Our target was a DUF4442 domain-containing protein from Nitrospirota, or possibly one domain of it: MKLPFNKILLIKPSDLPDTILMLEDSVRYQNHLGTVHASAQYALAEASSGEILERNFGDWNGAYFPVVRRVEVKYKNPAKGRLFSTGFIDADKAEKAKKELSEKGRTLVDVIVKIVDKGKNITLECSFTWFIAKAKK

We began with this 82-residue minibinder: GIDEDNLNSDEAMAYGMFLNVKELAKEYAKTRSPKLLEKVEQANHFAAAFLDFLLEEDPDDKAAKEIQKLQKRTDKAVKALQ

The site lay mostly on the target's strands, where Phe65, Val67, Leu108, Phe131 and Ala133 formed a hydrophobic patch, accompanied by positively charged Arg69, Lys104, Arg106, Lys134 and Lys136. Every structure and binding effect here was computed, so treat each as an educated guess rather than a measurement.

From the binder's first helix, Asp10 formed a salt bridge with target Arg69, and Met13 lay against Val67 and Arg69. Its second helix laid Phe46, Phe50 and Phe53 across the patch. At one end, binder Gln42 and His45 hydrogen-bonded to the target backbone; at the other, binder Glu56 paired with Lys104 and Arg106, and binder Glu57 with Arg69. This was our initial reference, meaning the best design so far, on which new mutations were made and judged.

We looked first at Glu57Gln, and the predicted call was reduced binding. Glutamine kept roughly the shape of this second-helix glutamate but lacked the charge that paired with target Arg69. The complex could not be placed reliably, so blaming the lost salt bridge was an inference. The reference stood.

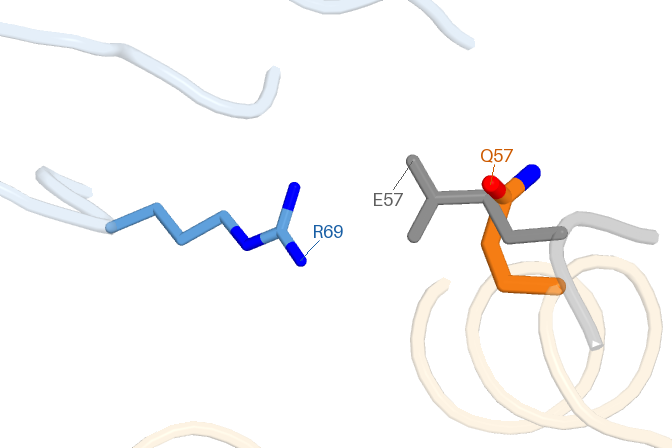
Glu57Gln beside target Arg69, with the old side chain in gray, the new one in orange and the target residue in blue. Here and below, any dashes link polar atoms that lie close in one sampled model; a bond that most other predictions lack is treated as absent in the text.

For Phe46Leu+Ala49His+Phe50Tyr, the computed binding outlook was neutral. On the binder's second helix, Leu46 held on to target Phe65, Val67 and Phe131 but lost Ala133. His49 rested against target Gly105, Arg106, Phe131 and Ala133 and hydrogen-bonded to Arg106, where alanine had only grazed the surface. Binder Tyr50 stayed on Phe131, and binder Met17 picked up Val67. Gains and losses may have cancelled, and we kept none of these mutations.

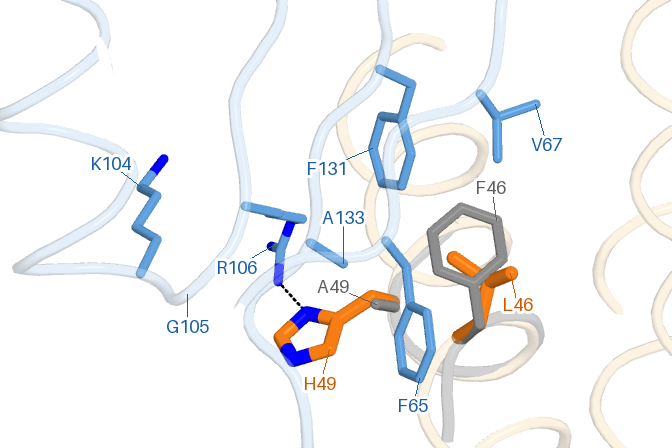
Phe46Leu and Ala49His among target Phe65, Val67, Arg106, Phe131 and Ala133.

Met13Arg+Lys22Glu+Gln82Asn was predicted to favor complex formation. In the first helix, Arg13 traded methionine's packing on target Val67 and Arg69 for a hydrogen bond to the backbone of Val68. Binder positions 22, in the same helix, and 82, at the chain's end, had no lasting target contact before or after. Elsewhere, binder Asp52 gained a salt bridge to target Arg106, binder Phe53 left Arg69, and binder Glu56 came near the like-charged target Glu100. Arginine's long reach to the backbone was a plausible cause, although the mutations came together. All three entered the reference.

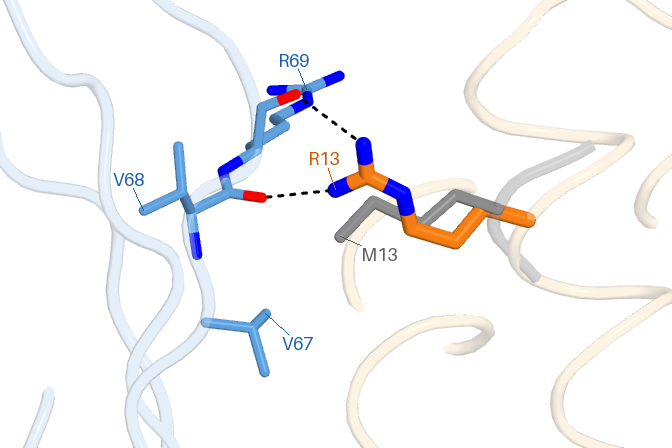
Met13Arg next to target Val67, Val68 and Arg69.

When we looked at Arg13Pro, the prediction was weaker binding. The hydrogen bond to target Val68 disappeared, with no stable contact in its place. Proline cannot donate such a bond and tends to disturb helices, either of which could have mattered. Arg13 stayed.

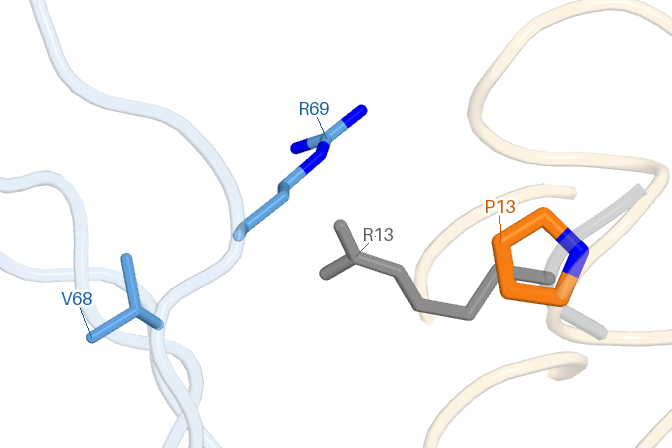
Arg13Pro beside target Val68 and Arg69.

The modelled outlook for Gln42His+Asp52Ala+Glu56Asp was strongly negative. Along the second helix, Gln42 had touched target Phe65 and Lys136 and bonded to the latter's backbone, Asp52 had paired with target Arg106, and Glu56 with Lys104 and Arg106. No dependable arrangement emerged for the mutant. Removing one acid and shortening another may have loosened the hold on these basic residues, but no single mutation could be blamed, and we dropped the set.

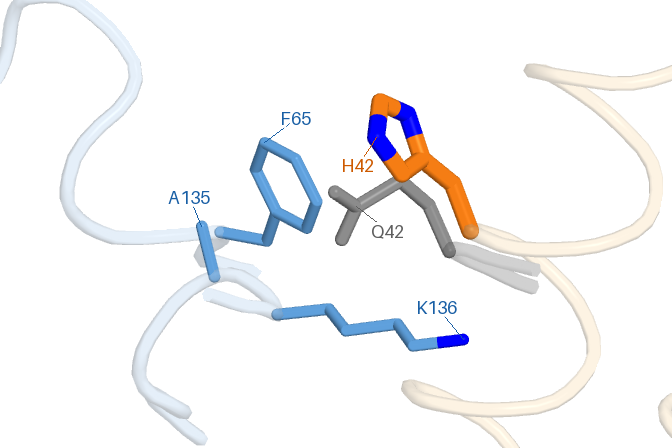
Gln42His with target Phe65, Ala135 and Lys136.

Asp10Tyr+Phe46Asp+Glu57Gln, by the prediction, heavily disfavored complex formation. It removed both binder acids that had paired with target Arg69, and put a charge where Phe46 had covered the hydrophobic patch. Burying a carboxylate is usually costly, but the binder's position was too uncertain to show new contacts, and the effects could not be separated. The reference was unchanged.

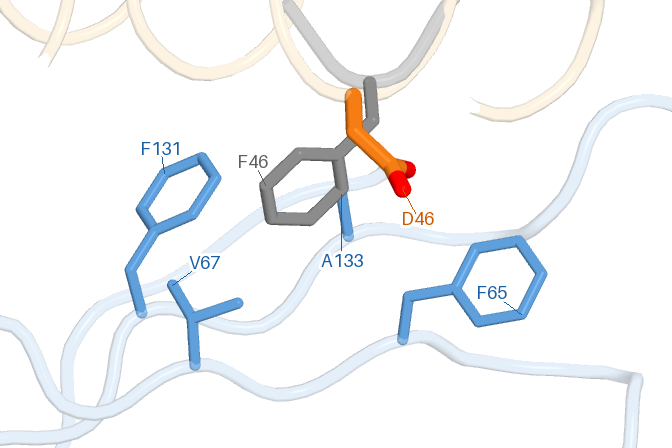
Phe46Asp, laid onto the earlier design's pose, against target Phe65, Val67, Phe131 and Ala133.

Next came Asp10Val, and the predicted call was greatly reduced binding. Valine could not reproduce the salt bridge from the first helix to target Arg69, and no trustworthy complex was found. Since this mutation stood alone, it suggested that the acid was an anchor, although valine's poor fit in helices might have contributed. We retained Asp10.

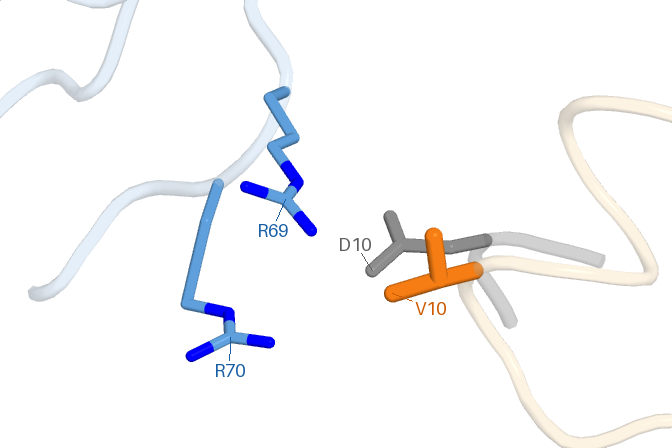
Asp10Val, laid onto the earlier design's pose, near target Arg69 and Arg70.

For Phe53Gln, the computed outlook was positive. This second-helix ring had leaned on target Arg106, Leu108 and Phe131. Glutamine still touched Leu108 and Phe131, and hydrogen-bonded to Arg106. Around it, binder Phe50 reached target Arg69, binder Asp52 went from a salt bridge to simple packing with Arg106, and binder Glu56 no longer sat near target Glu100. A slimmer, flexible, uncharged side chain perhaps suited this border between greasy and charged surface. This design became the reference.

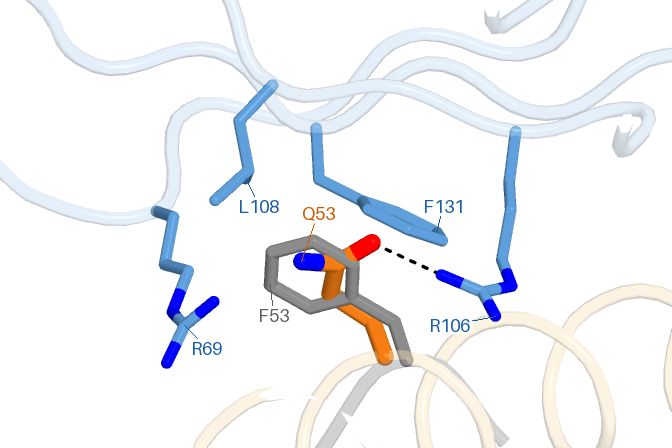
Phe53Gln among target Arg69, Arg106, Leu108 and Phe131.

Ala43Lys was expected to favor complex formation. Neither alanine nor lysine at this second-helix position made a persistent contact with the target, so the contacts did not explain the gain. We carried Lys43 forward.

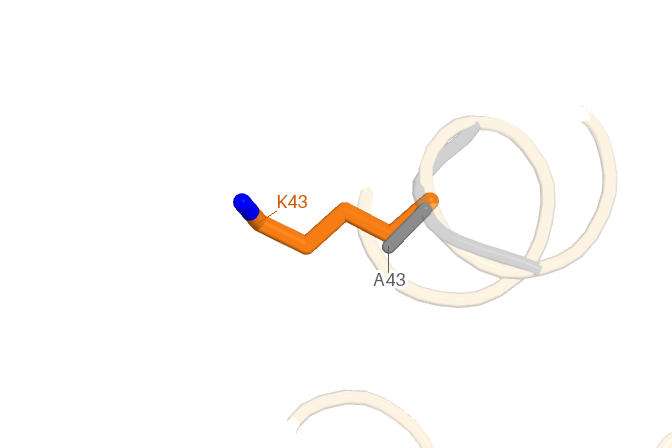
Ala43Lys, with no target residue near enough to be drawn.

We then looked at Glu57Leu, for which the prediction was much weaker binding. Leucine found target Leu108, but the salt bridge to Arg69 was gone, and binder Phe50 lost its contact with Arg69 too. A hydrophobic contact was apparently a poor exchange for the charge pair, and Glu57 remained.

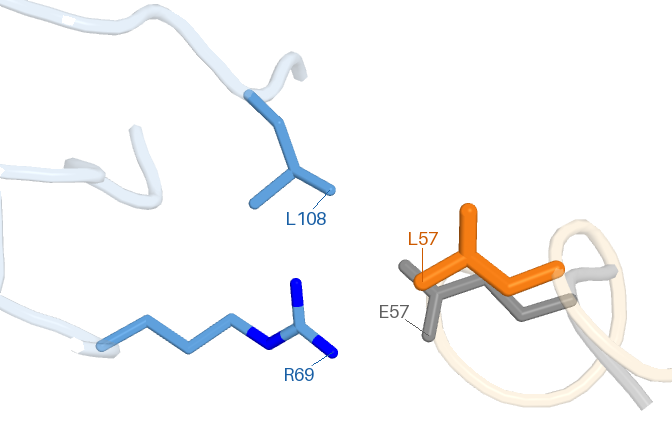
Glu57Leu with target Arg69 and Leu108.

The modelled outlook for Ala49Lys was sharply negative. The small second-helix alanine had just brushed target Arg106, Phe131 and Ala133; with lysine, the binder could not be positioned with confidence. Histidine had been tolerated here alongside other mutations, so size alone seemed a less likely culprit than a positive charge beside Arg106 and the hydrophobic patch. We kept alanine.

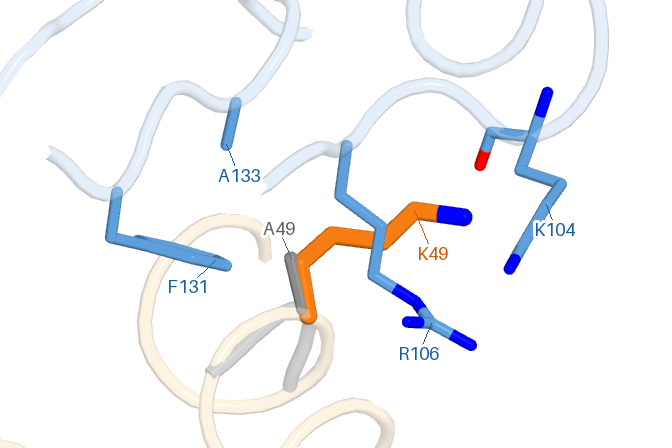
Ala49Lys, laid onto the earlier design's pose, near target Lys104, Arg106, Phe131 and Ala133.

Glu57Gln, now made on the current reference, was predicted to strongly disfavor complex formation. This time we could see the replacement contact: glutamine hydrogen-bonded to target Arg69 where glutamate had formed a salt bridge. Reaching the arginine thus seemed insufficient without the negative charge. Again the reference stood.

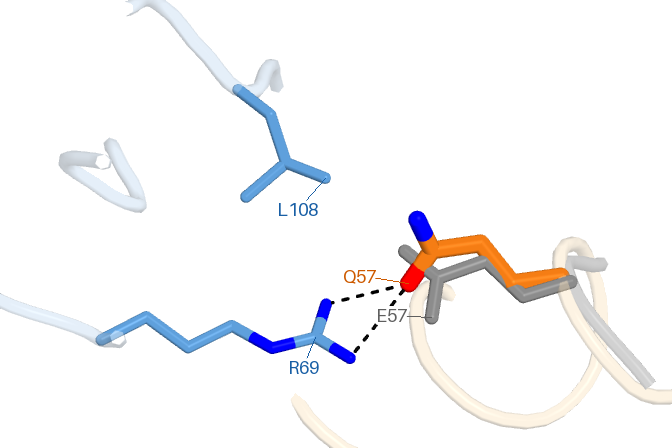
Glu57Gln beside target Arg69 and Leu108.

We looked at Glu22Lys, and the predicted call was essentially unchanged binding. This restored the original first-helix residue, and neither version engaged the target steadily. That hinted that the earlier triple mutation owed little to position 22. The reference kept Glu22.

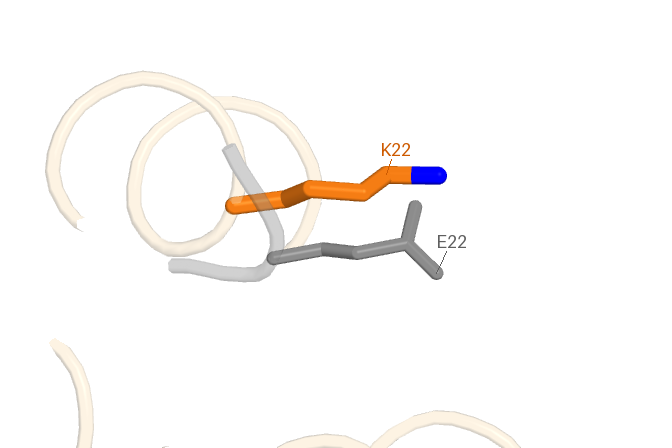
Glu22Lys, with no target residue within drawing distance.

For Arg13Ile+Glu41Asp+Gln42Met, the computed outlook was negative. Binder Ile13 gave up the backbone bond to target Val68 and only skimmed Arg69. On the second helix, Glu41 had rested on target Lys136, which the shorter aspartate hardly reached. Met42 touched target Phe65 but lost glutamine's packing and backbone bond with Lys136. Losing side chains able to bond to the backbone was a reasonable, unproven explanation. We set this design aside.

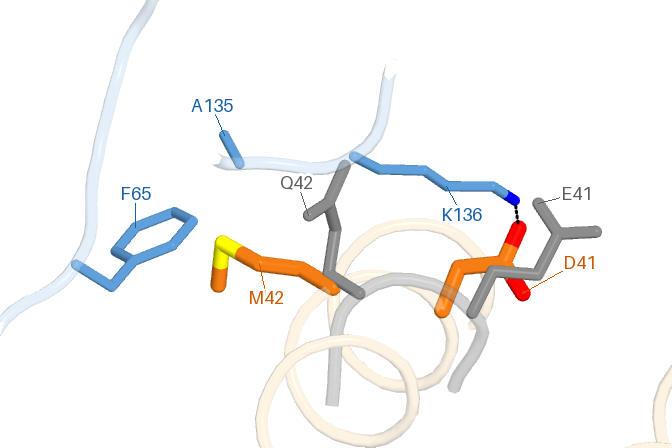
Gln42Met and Glu41Asp near target Phe65, Ala135 and Lys136.

Gln42Phe+Phe46Trp+Asp52Glu was expected to disfavor complex formation. Binder Trp46 kept the old ring's contacts and added a hydrogen bond to the backbone of target Phe65, binder Glu52 added a salt bridge to Arg106, and binder His45 reached target Lys137. However, Phe42 lay on target Phe65 and Ala135 instead of bonding to Lys136, which binder Glu41 also left. Those losses may have outweighed the additions, though no mutation was tested alone. None was kept.

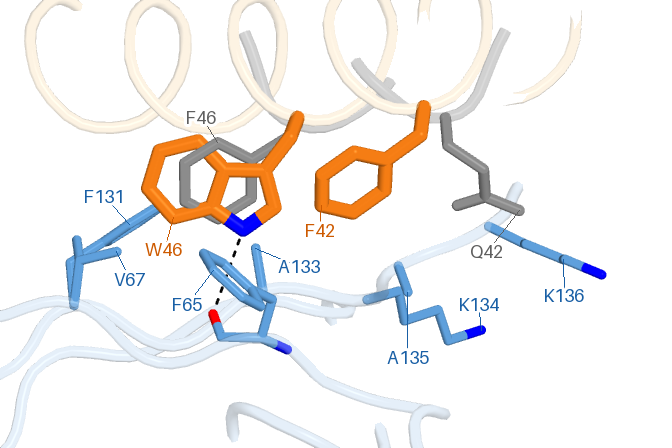
Phe46Trp and Gln42Phe among target Phe65, Val67, Phe131, Ala135 and Lys136.

When we looked at Gln53Arg, the prediction was reduced binding. Arginine still covered target Leu108 and Phe131 and formed a salt bridge with target Glu100, but it lay against Arg106 without glutamine's hydrogen bond, bringing its charge close to both Arg69 and Arg106. On the binder, Ala49 settled onto Phe131, Asp52 regained its salt bridge, and Glu56 neared Glu100. Repulsion probably outweighed the new pairings, and Gln53 stayed.

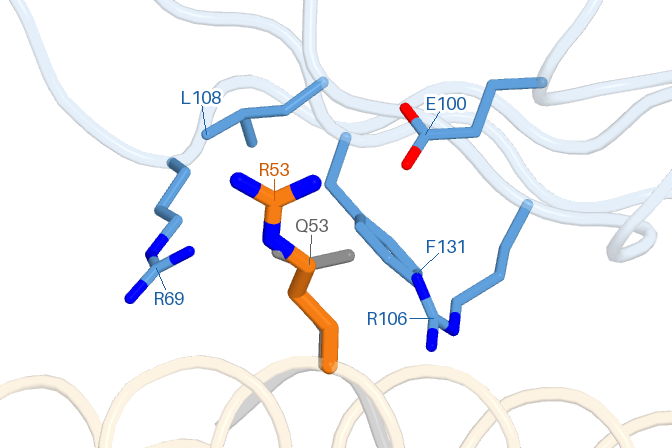
Gln53Arg among target Arg69, Glu100, Arg106, Leu108 and Phe131.

For Gln53Met, the modelled outlook was neutral. Methionine lacked the hydrogen bond but nestled against target Arg69, Arg106, Leu108 and Phe131. On the binder, Asp52 again paired with Arg106, Glu56 approached Glu100, and Phe50 left Arg69. Glutamine's hydrogen bond therefore looked dispensable, given another flexible, uncharged side chain. The reference retained Gln53.

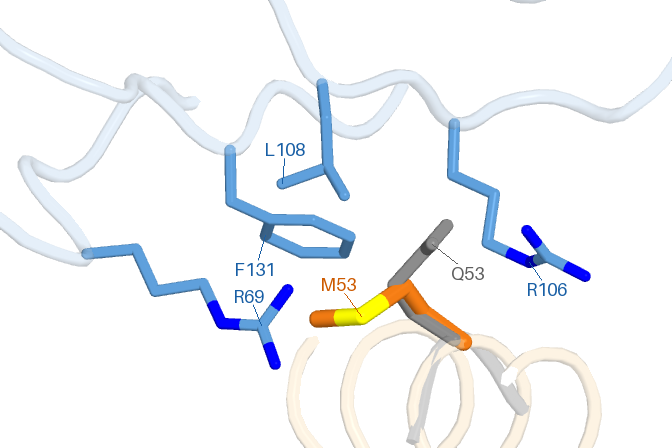
Gln53Met among target Arg69, Arg106, Leu108 and Phe131.

The best design overall carried Met13Arg+Lys22Glu+Ala43Lys+Phe53Gln+Gln82Asn. It was predicted to bind far better than the starting design, with a confidently modelled interface.

Its sequence was: GIDEDNLNSDEARAYGMFLNVEELAKEYAKTRSPKLLEKVEQKNHFAAAFLDQLLEEDPDDKAAKEIQKLQKRTDKAVKALN

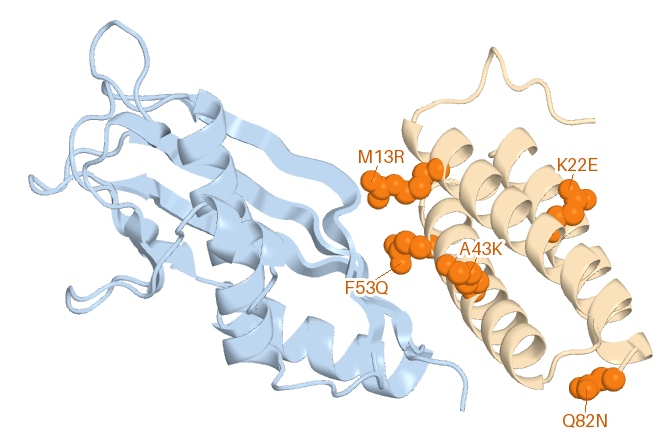
The whole final complex, with the target in pale blue, the binder in pale orange and the side chains that differ from the start as orange spheres.

So what did this target want? The predictions favored acids at binder positions 10 and 57, both paired with target Arg69; every uncharged replacement tried there fared worse. The favored design also set Glu56 against target Lys104 and Arg106, Phe46 and Phe50 on the hydrophobic patch, and Arg13, Gln42 and His45 in hydrogen bonds with the target backbone, although of these only Arg13 was mutated alone. At binder position 53, the predictions preferred something flexible and uncharged, glutamine or methionine, and at 43 they preferred lysine to alanine for no visible reason. They argued against proline at 13, lysine at 49 and arginine at 53, and, on the weaker evidence of combined mutations, against an acid at 46 or giving up Gln42.